Mutating a minibinder against acyl-[acyl-carrier-protein]--UDP-N-acetylglucosamine O-acyltransferase

A tyrosine on a target helix lies against successive turns of a binder helix, amid largely nonpolar neighbours. The target is acyl-[acyl-carrier-protein]--UDP-N-acetylglucosamine O-acyltransferase, and the 77-residue minibinder uses its helices 1 and 4 to meet it. All structures and binding effects here are computed, not measured.

Target sequence: MMLTTKGRYAVMAILEMASKSSTEPVTLNEMSVKQNISLNYLEQIFSKLKKADLVKAIRGSKGGYILIGNLEEIKISDIMDAVNENFIMTTCYKKSVKTCVPDTIKCNSHKLWQGLGKHIRDYFENISIKDALNSNLNI

Starting binder: SASRELMRFLLDEFVKFSPFFRRNGRGERIRRAFVERGPEAALRELEAMGEEVTPDERSEYLFSAIFFRAIVRALFN

Co-folded model of the target and the binder:
Amino acid sequence: MMLTTKGRYAVMAILEMASKSSTEPVTLNEMSVKQNISLNYLEQIFSKLKKADLVKAIRGSKGGYILIGNLEEIKISDIMDAVNENFIMTTCYKKSVKTCVPDTIKCNSHKLWQGLGKHIRDYFENISIKDALNSNLNI
Amino acid sequence: SASRELMRFLLDEFVKFSPFFRRNGRGERIRRAFVERGPEAALRELEAMGEEVTPDERSEYLFSAIFFRAIVRALFN
Repeated sequence: MMLTTKGRYAVMAILEMASKSSTEPVTLNEMSVKQNISLNYLEQIFSKLKKADLVKAIRGSKGGYILIGNLEEIKISDIMDAVNENFIMTTCYKKSVKTCVPDTIKCNSHKLWQGLGKHIRDYFENISIKDALNSNLNI
Repeated sequence: SASRELMRFLLDEFVKFSPFFRRNGRGERIRRAFVERGPEAALRELEAMGEEVTPDERSEYLFSAIFFRAIVRALFN
């Protein structure tokens, strides 16, 4: 797969948190149930998001995670970078090329895959969390 | 063209990977719009799906829409 599940789930989780009050923590259990993402996988994702200062943990019985920062300034690419998601479409479908696209596409579209990854990254660098929530995606 | 071949491949992968596109024939609706009417029609179909998205589907829909738009612009801009 061109885009790993980790990047997709990270963006989905952040968008879910951003759609709620910025002061009300969201637990990983709530996120797991609502998004149908395993709790263990969310723990791995949120460990990385926390390390990147995109979220912080709130302790206590009403604890969970909250977003850090301005929703207008946090870009989709920031989230992807936090979880080490690369848009390597052609030569690195993974570290190994075992999960490459079908041979006919691989051979004839190699440069197109590389260009696609660059364009997707450039696009994600210009789309904030707030832009994503409004569904008003110009450009 | 190579761009159309790649887009068709990506649509198949999205359906395999995304529960959102598997539900309610959504993947097939977008694929059909693309094949029959081109990339802009596929984008319009995706936007129209926003009206039927449940609250539980909202974050998956938003990500899918952003990603799909990025691909269309990269391949057909």

Each variant is made from the parent, meaning the best binder so far, and is compared with it.

Binder S59, in helix 4, touches target M12 and hydrogen-bonds to target Q35. How does a variant with S to P at position 59 bind?

Result: It is predicted to bind about as well as the parent, which stays. Proline rests against both target residues, so its packing may offset the lost hydrogen bond.

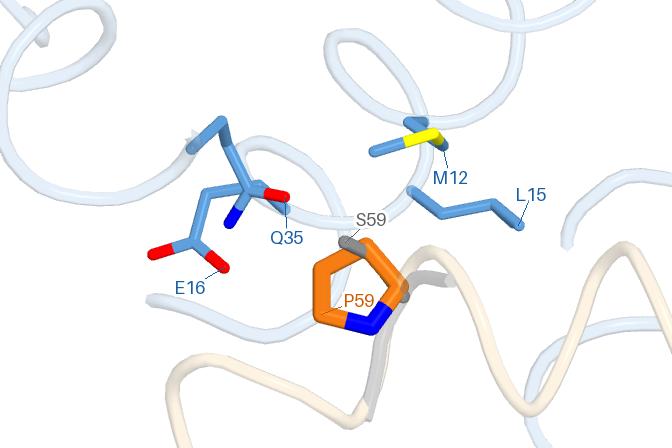
S to P at position 59, with the old side chain gray, the new one orange, and target M12, L15, E16 and Q35 blue. The close-ups each come from a single predicted structure, whose polar contacts are dashed; some don't hold up in repeat predictions, and the text doesn't count them.

Binder A70, in helix 4, sits against target I120 and Y123. Is A to F at position 70 likely to make the binder stickier?

Result: No, it is predicted to be far less sticky. No reliable bound arrangement emerges, perhaps because the ring cannot fit where a methyl group does.

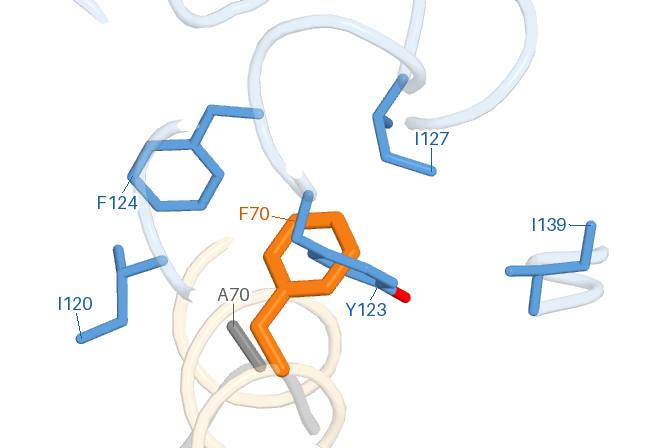
A to F at position 70, laid onto the parent's pose, with target I120, Y123 and F124.

Does A to I at position 70, replacing the same alanine beside target I120 and Y123, outperform the parent?

Result: No, it is predicted to underperform badly, and its placement is uncertain. Isoleucine is smaller than phenylalanine, but its branched side chain probably still crowds the target helix.

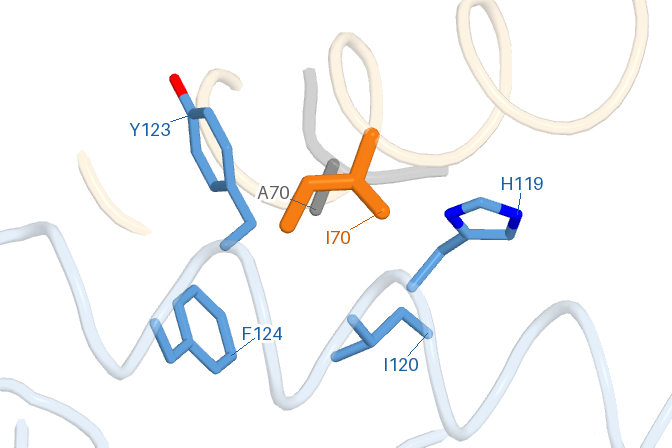
A to I at position 70, with target H119, I120, Y123 and F124.

What does S to E at position 59, replacing the serine that meets target M12 and Q35, do to affinity?

Result: It lowers predicted affinity, leaving no dependable picture of the contacts. Since proline is tolerated here, glutamate's length or charge is a likelier cause than the loss of serine's hydrogen bond.

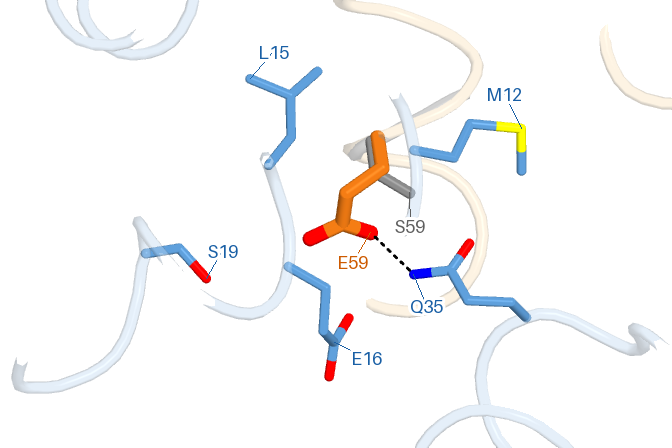
S to E at position 59, with target M12, E16 and Q35.

Binder P55, in helix 4, only grazes target K34. Does P to D at position 55 reduce the binder's hold?

Result: No, the predicted hold is about the same, and the parent stays. Aspartate forms a salt bridge with target K34, while binder R58 loses its hydrogen bond to target L133. These changes may cancel, or both may be worth little.

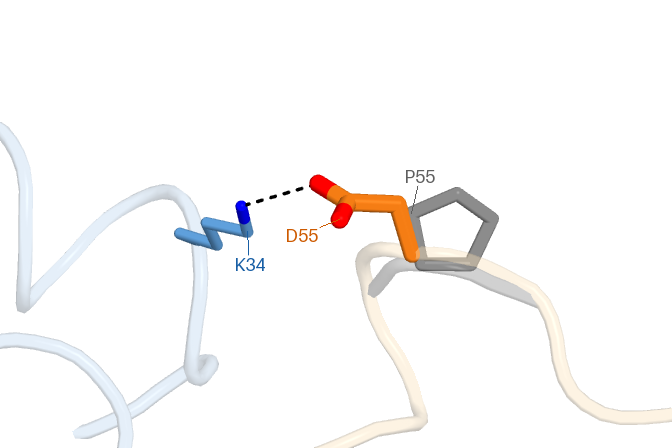
P to D at position 55, with target K34.

In helix 1, binder F9 touches target V101, P102 and W113, and binder F17 touches target M1, T5 and R8. In helix 4, binder I66 meets target Y123, F124, A132 and L137. How does a variant combining F to H at position 9, F to N at position 17 and I to A at position 66 bind?

Result: It is predicted to bind far more weakly, with no trustworthy pose. Lost nonpolar packing is a plausible cause, though no single mutation can be blamed.

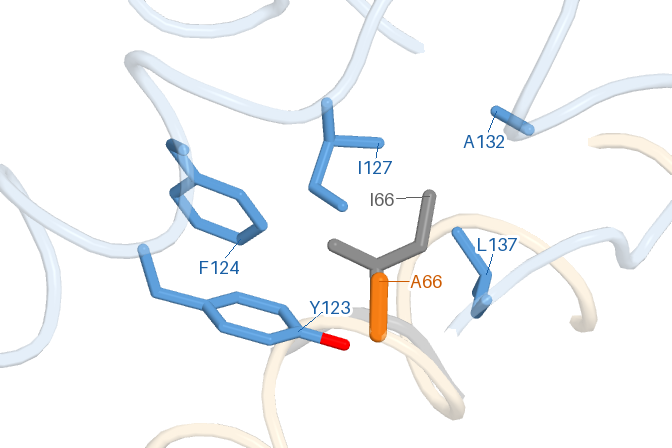
I to A at position 66, with target Y123, F124, A132 and L137.

Binder S3, in helix 1, brushes target L112. In helix 4, binder R58 hydrogen-bonds to the backbone of target L133, and binder R73 touches target Y123 and I139, bonding to the latter's backbone. Are S to L at position 3, R to Y at position 58 and R to W at position 73 together likely to make the binder stickier?

Result: No, it is expected to be much less sticky. Its contacts are unresolved. Removing the arginines may cost useful polar interactions, but the mutations cannot be separated.

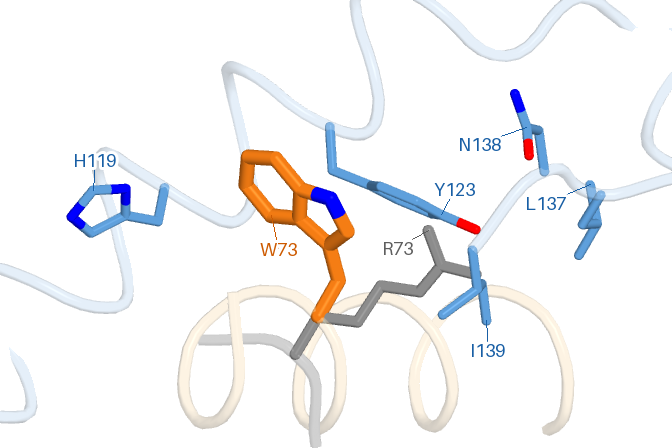
R to W at position 73, with target H119, Y123 and I139.

Binder E60, in helix 4, lies against target M12. Does E to V at position 60 outperform the parent?

Result: No, it is predicted to underperform by a wide margin and cannot be placed reliably. Valine lacks the negative charge and suits helices less well, and either could matter.

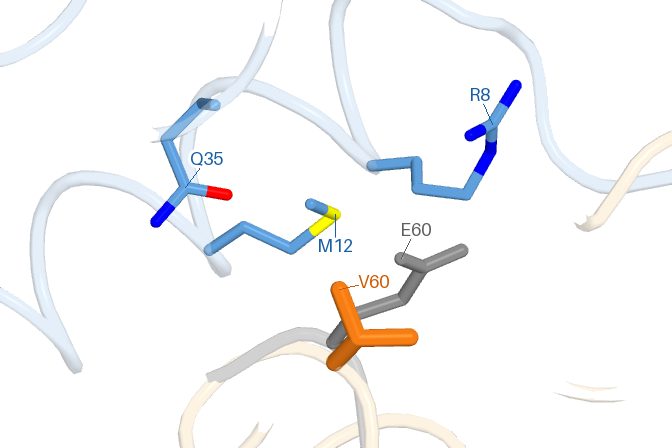
E to V at position 60, with target R8, M12 and Q35.

Binder L6, in helix 1, touches target L112 and W113; binder F9 meets target V101, P102 and W113; and binder A70 faces target I120 and Y123. What do L to G at position 6, F to I at position 9 and A to E at position 70 together do to affinity?

Result: They sharply lower predicted affinity, and no clear pose emerges. Crowding at position 70 would fit the earlier variants, although glycine could also loosen helix 1.

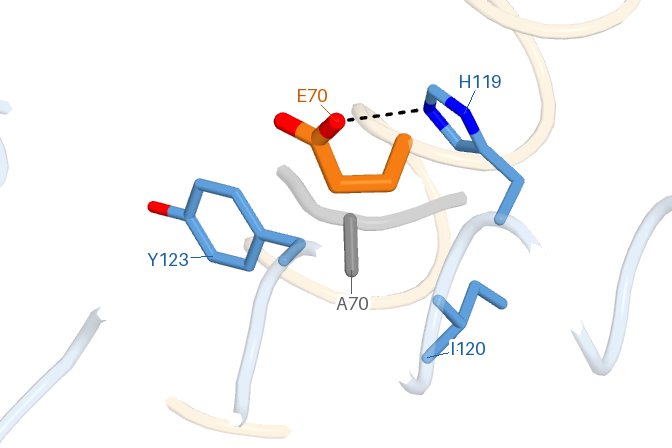
A to E at position 70, with target H119, I120 and Y123.

Binder D56, in helix 4, scarcely reaches target K34. Does D to E at position 56 reduce the hold?

Result: No, the modelled hold is essentially unaffected, and the mutation is not kept. Despite small contact shifts elsewhere, glutamate also just skims target K34, suggesting that extra length adds little.

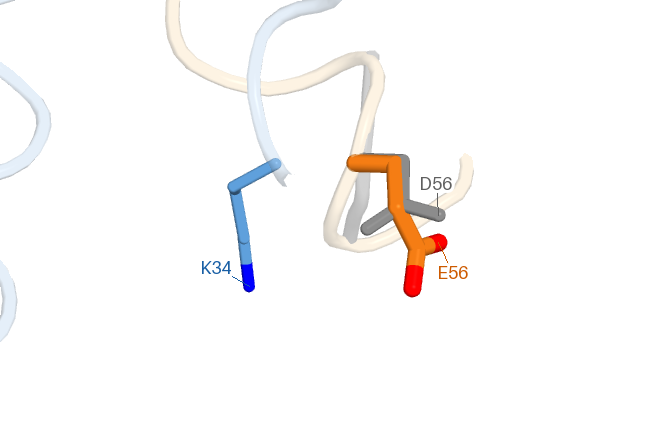
D to E at position 56, with target K34.

Binder I66 nestles among target Y123, F124, A132 and L137. How does a variant with I to W at position 66 bind?

Result: It is predicted to bind far more weakly than the parent. The bound geometry is uncertain, but tryptophan is probably too bulky for this nonpolar pocket.

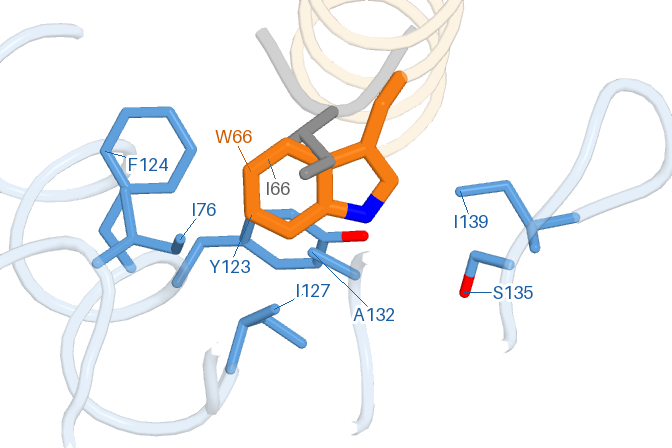
I to W at position 66, with target I76, Y123, F124 and A132.

Binder E13, in helix 1, touches target M1. In helix 4, binder R69 touches target L137, and binder A70 meets target I120 and Y123. Are E to Q at position 13, R to Q at position 69 and A to S at position 70 together likely to increase stickiness?

Result: No, the variant is predicted to be far less sticky and has no convincing pose. Serine's hydroxyl may suit the snug nonpolar contact poorly, but either glutamine could also contribute.

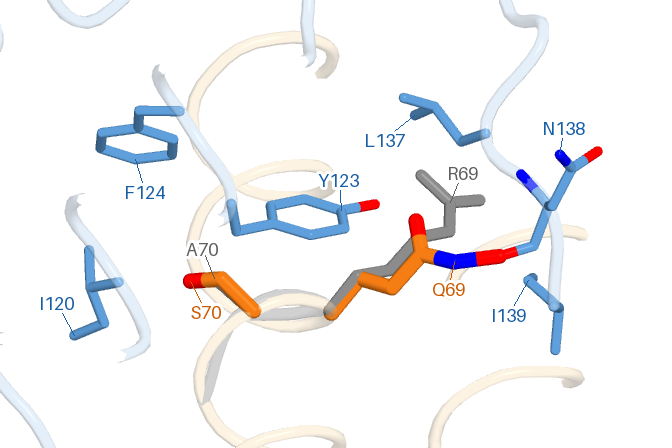
R to Q at position 69 and A to S at position 70, with target I120, Y123 and L137.

Binder L6 leans on target L112 and W113. Does L to A at position 6 outperform the parent?

Result: Yes, it is predicted to outperform, and it becomes the new parent. Alanine keeps the contact with target W113 but gives up L112, while binder I66 gains contact with target I76. The smaller, helix-friendly residue may let the binder settle more closely.

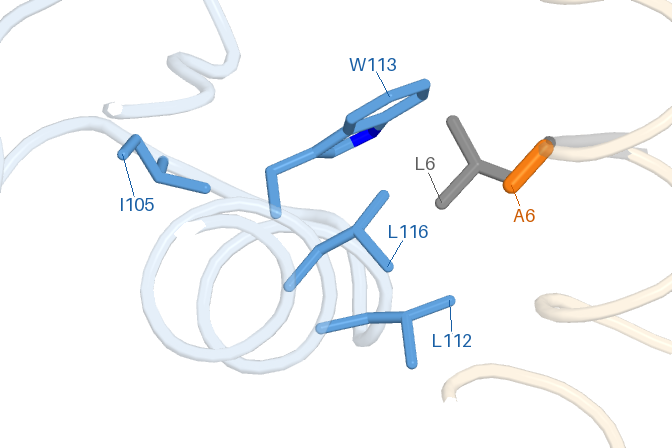
L to A at position 6, with target L112, W113 and L116.

Binder L10, in helix 1, also touches target W113. What does L to Y at position 10 do to affinity?

Result: It leaves predicted affinity about unchanged, so leucine stays. Tyrosine meets the same tryptophan, suggesting that there is room for a ring but little to gain from one.

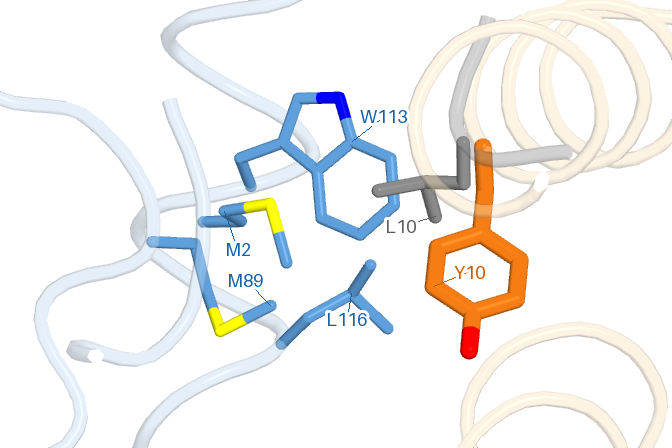
L to Y at position 10, with target M2, M89, W113 and L116.

In the current parent, binder E60 forms a salt bridge with target R8 as well as touching target M12. Does E to W at position 60 reduce the hold?

Result: Yes, the predicted hold is greatly reduced. Tryptophan still touches target M12, but the salt bridge goes, as do the links from binder R58 to target L133 and from binder F63 to target M80. Lost charge and added bulk probably both hurt.

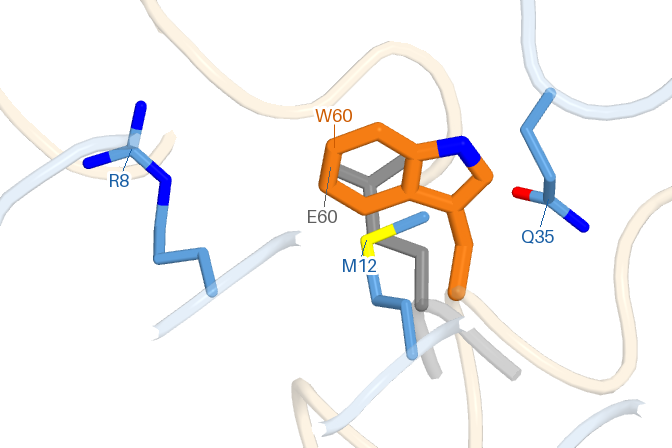
E to W at position 60, with target R8, M12 and Q35.

Binder R58 donates a hydrogen bond to the backbone of target L133. How does a variant with R to E at position 58 bind?

Result: It is predicted to bind far more weakly. Glutamate finds no lasting partner, and binder I66 leaves target I76, although binder S59 gains a bond to the backbone of target M12. A negative charge may be unwelcome near the target's backbone carbonyls.

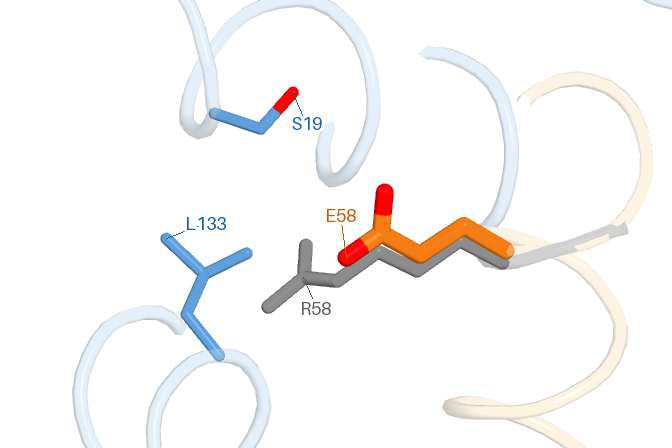
R to E at position 58, with target S19 and L133.

Binder E5, in helix 1, has no consistent contact with the target. Is E to R at position 5 likely to make the binder stickier?

Result: No, predicted stickiness is about the same, and the parent stays. Arginine does not engage the target either, which probably explains why this charge reversal matters so little.

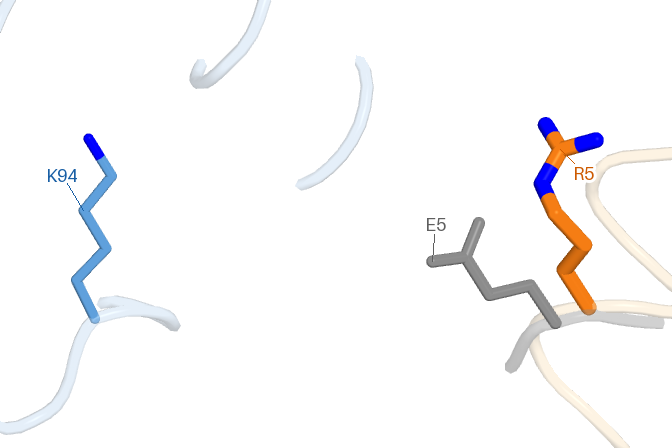
E to R at position 5, with target K94.

Binder E60 pairs with target R8 and rests on target M12. Does E to P at position 60 outperform the parent?

Result: No, it is predicted to underperform. Proline keeps the contact with target M12 but loses the salt bridge, and contacts shift elsewhere along helix 4. Valine, tryptophan and proline all remove the charge, making that the likeliest shared cause.

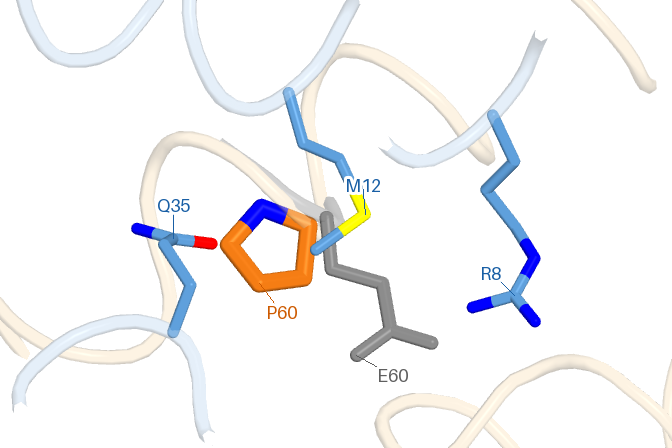
E to P at position 60, with target R8, M12 and Q35.

Binder F9 now touches only target W113, while binder F14 in helix 1 and A65 in helix 4 make no stable target contact. What do F to H at position 9, F to W at position 14 and A to R at position 65 together do to affinity?

Result: They greatly raise predicted affinity, and all are kept. Binder H9 still touches target W113, and binder W14 stays unengaged. Binder R65 hydrogen-bonds to the backbone of target A132, N134 and S135, where a helix gives way to a loop. Arginine suits the exposed carbonyls at such a helix end and may explain the gain, but no variant isolates it. Binder R58 loses its bond to target L133, so that bond appears dispensable here.

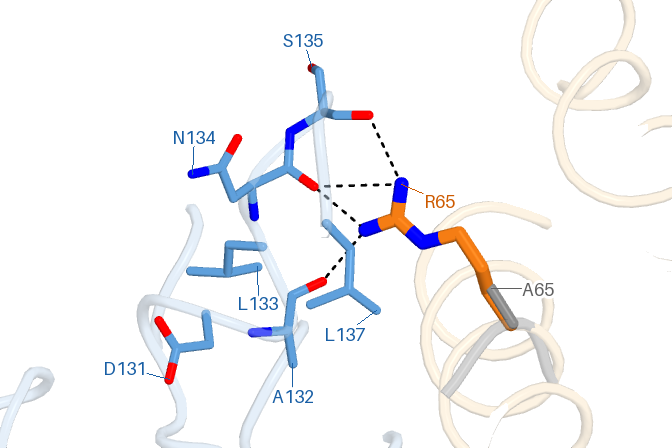
A to R at position 65, with target A132, L133, N134 and S135.

This last variant is the best overall and is predicted to bind far better than the starting binder. It carries L to A at position 6, F to H at position 9, F to W at position 14 and A to R at position 65.

Final binder: SASREAMRHLLDEWVKFSPFFRRNGRGERIRRAFVERGPEAALRELEAMGEEVTPDERSEYLFSRIFFRAIVRALFN

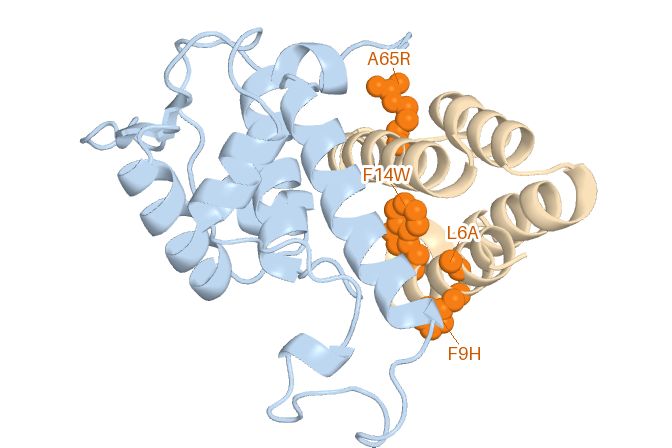
The final complex, with the target pale blue, the binder pale orange and side chains that differ from the start as orange spheres.

The predictions favor a closely fitted nonpolar face on binder helix 4. Binder F63 meets target L3, R8, V11 and M80, and binder F67 meets target L3, I120 and F124, though neither is tested by mutation. Position 66 favors a medium-sized hydrophobic residue, isoleucine, against target I76, F124 and A132, and position 70 favors alanine against target I120 and Y123.

Around that face, the predictions favor glutamate at binder position 60 to pair with target R8, arginine over glutamate at 58, and probably arginine at 65 to reach the target backbone. Binder positions 6, 9 and 10 gather around target W113, with alanine preferred to leucine at 6 and either leucine or tyrosine accepted at 10. The mutations tried at 5, 55 and 56 offer little. The predictions disfavor bulk at 70, tryptophan at 66, glutamate at 58 or 59, and loss of the negative charge at 60.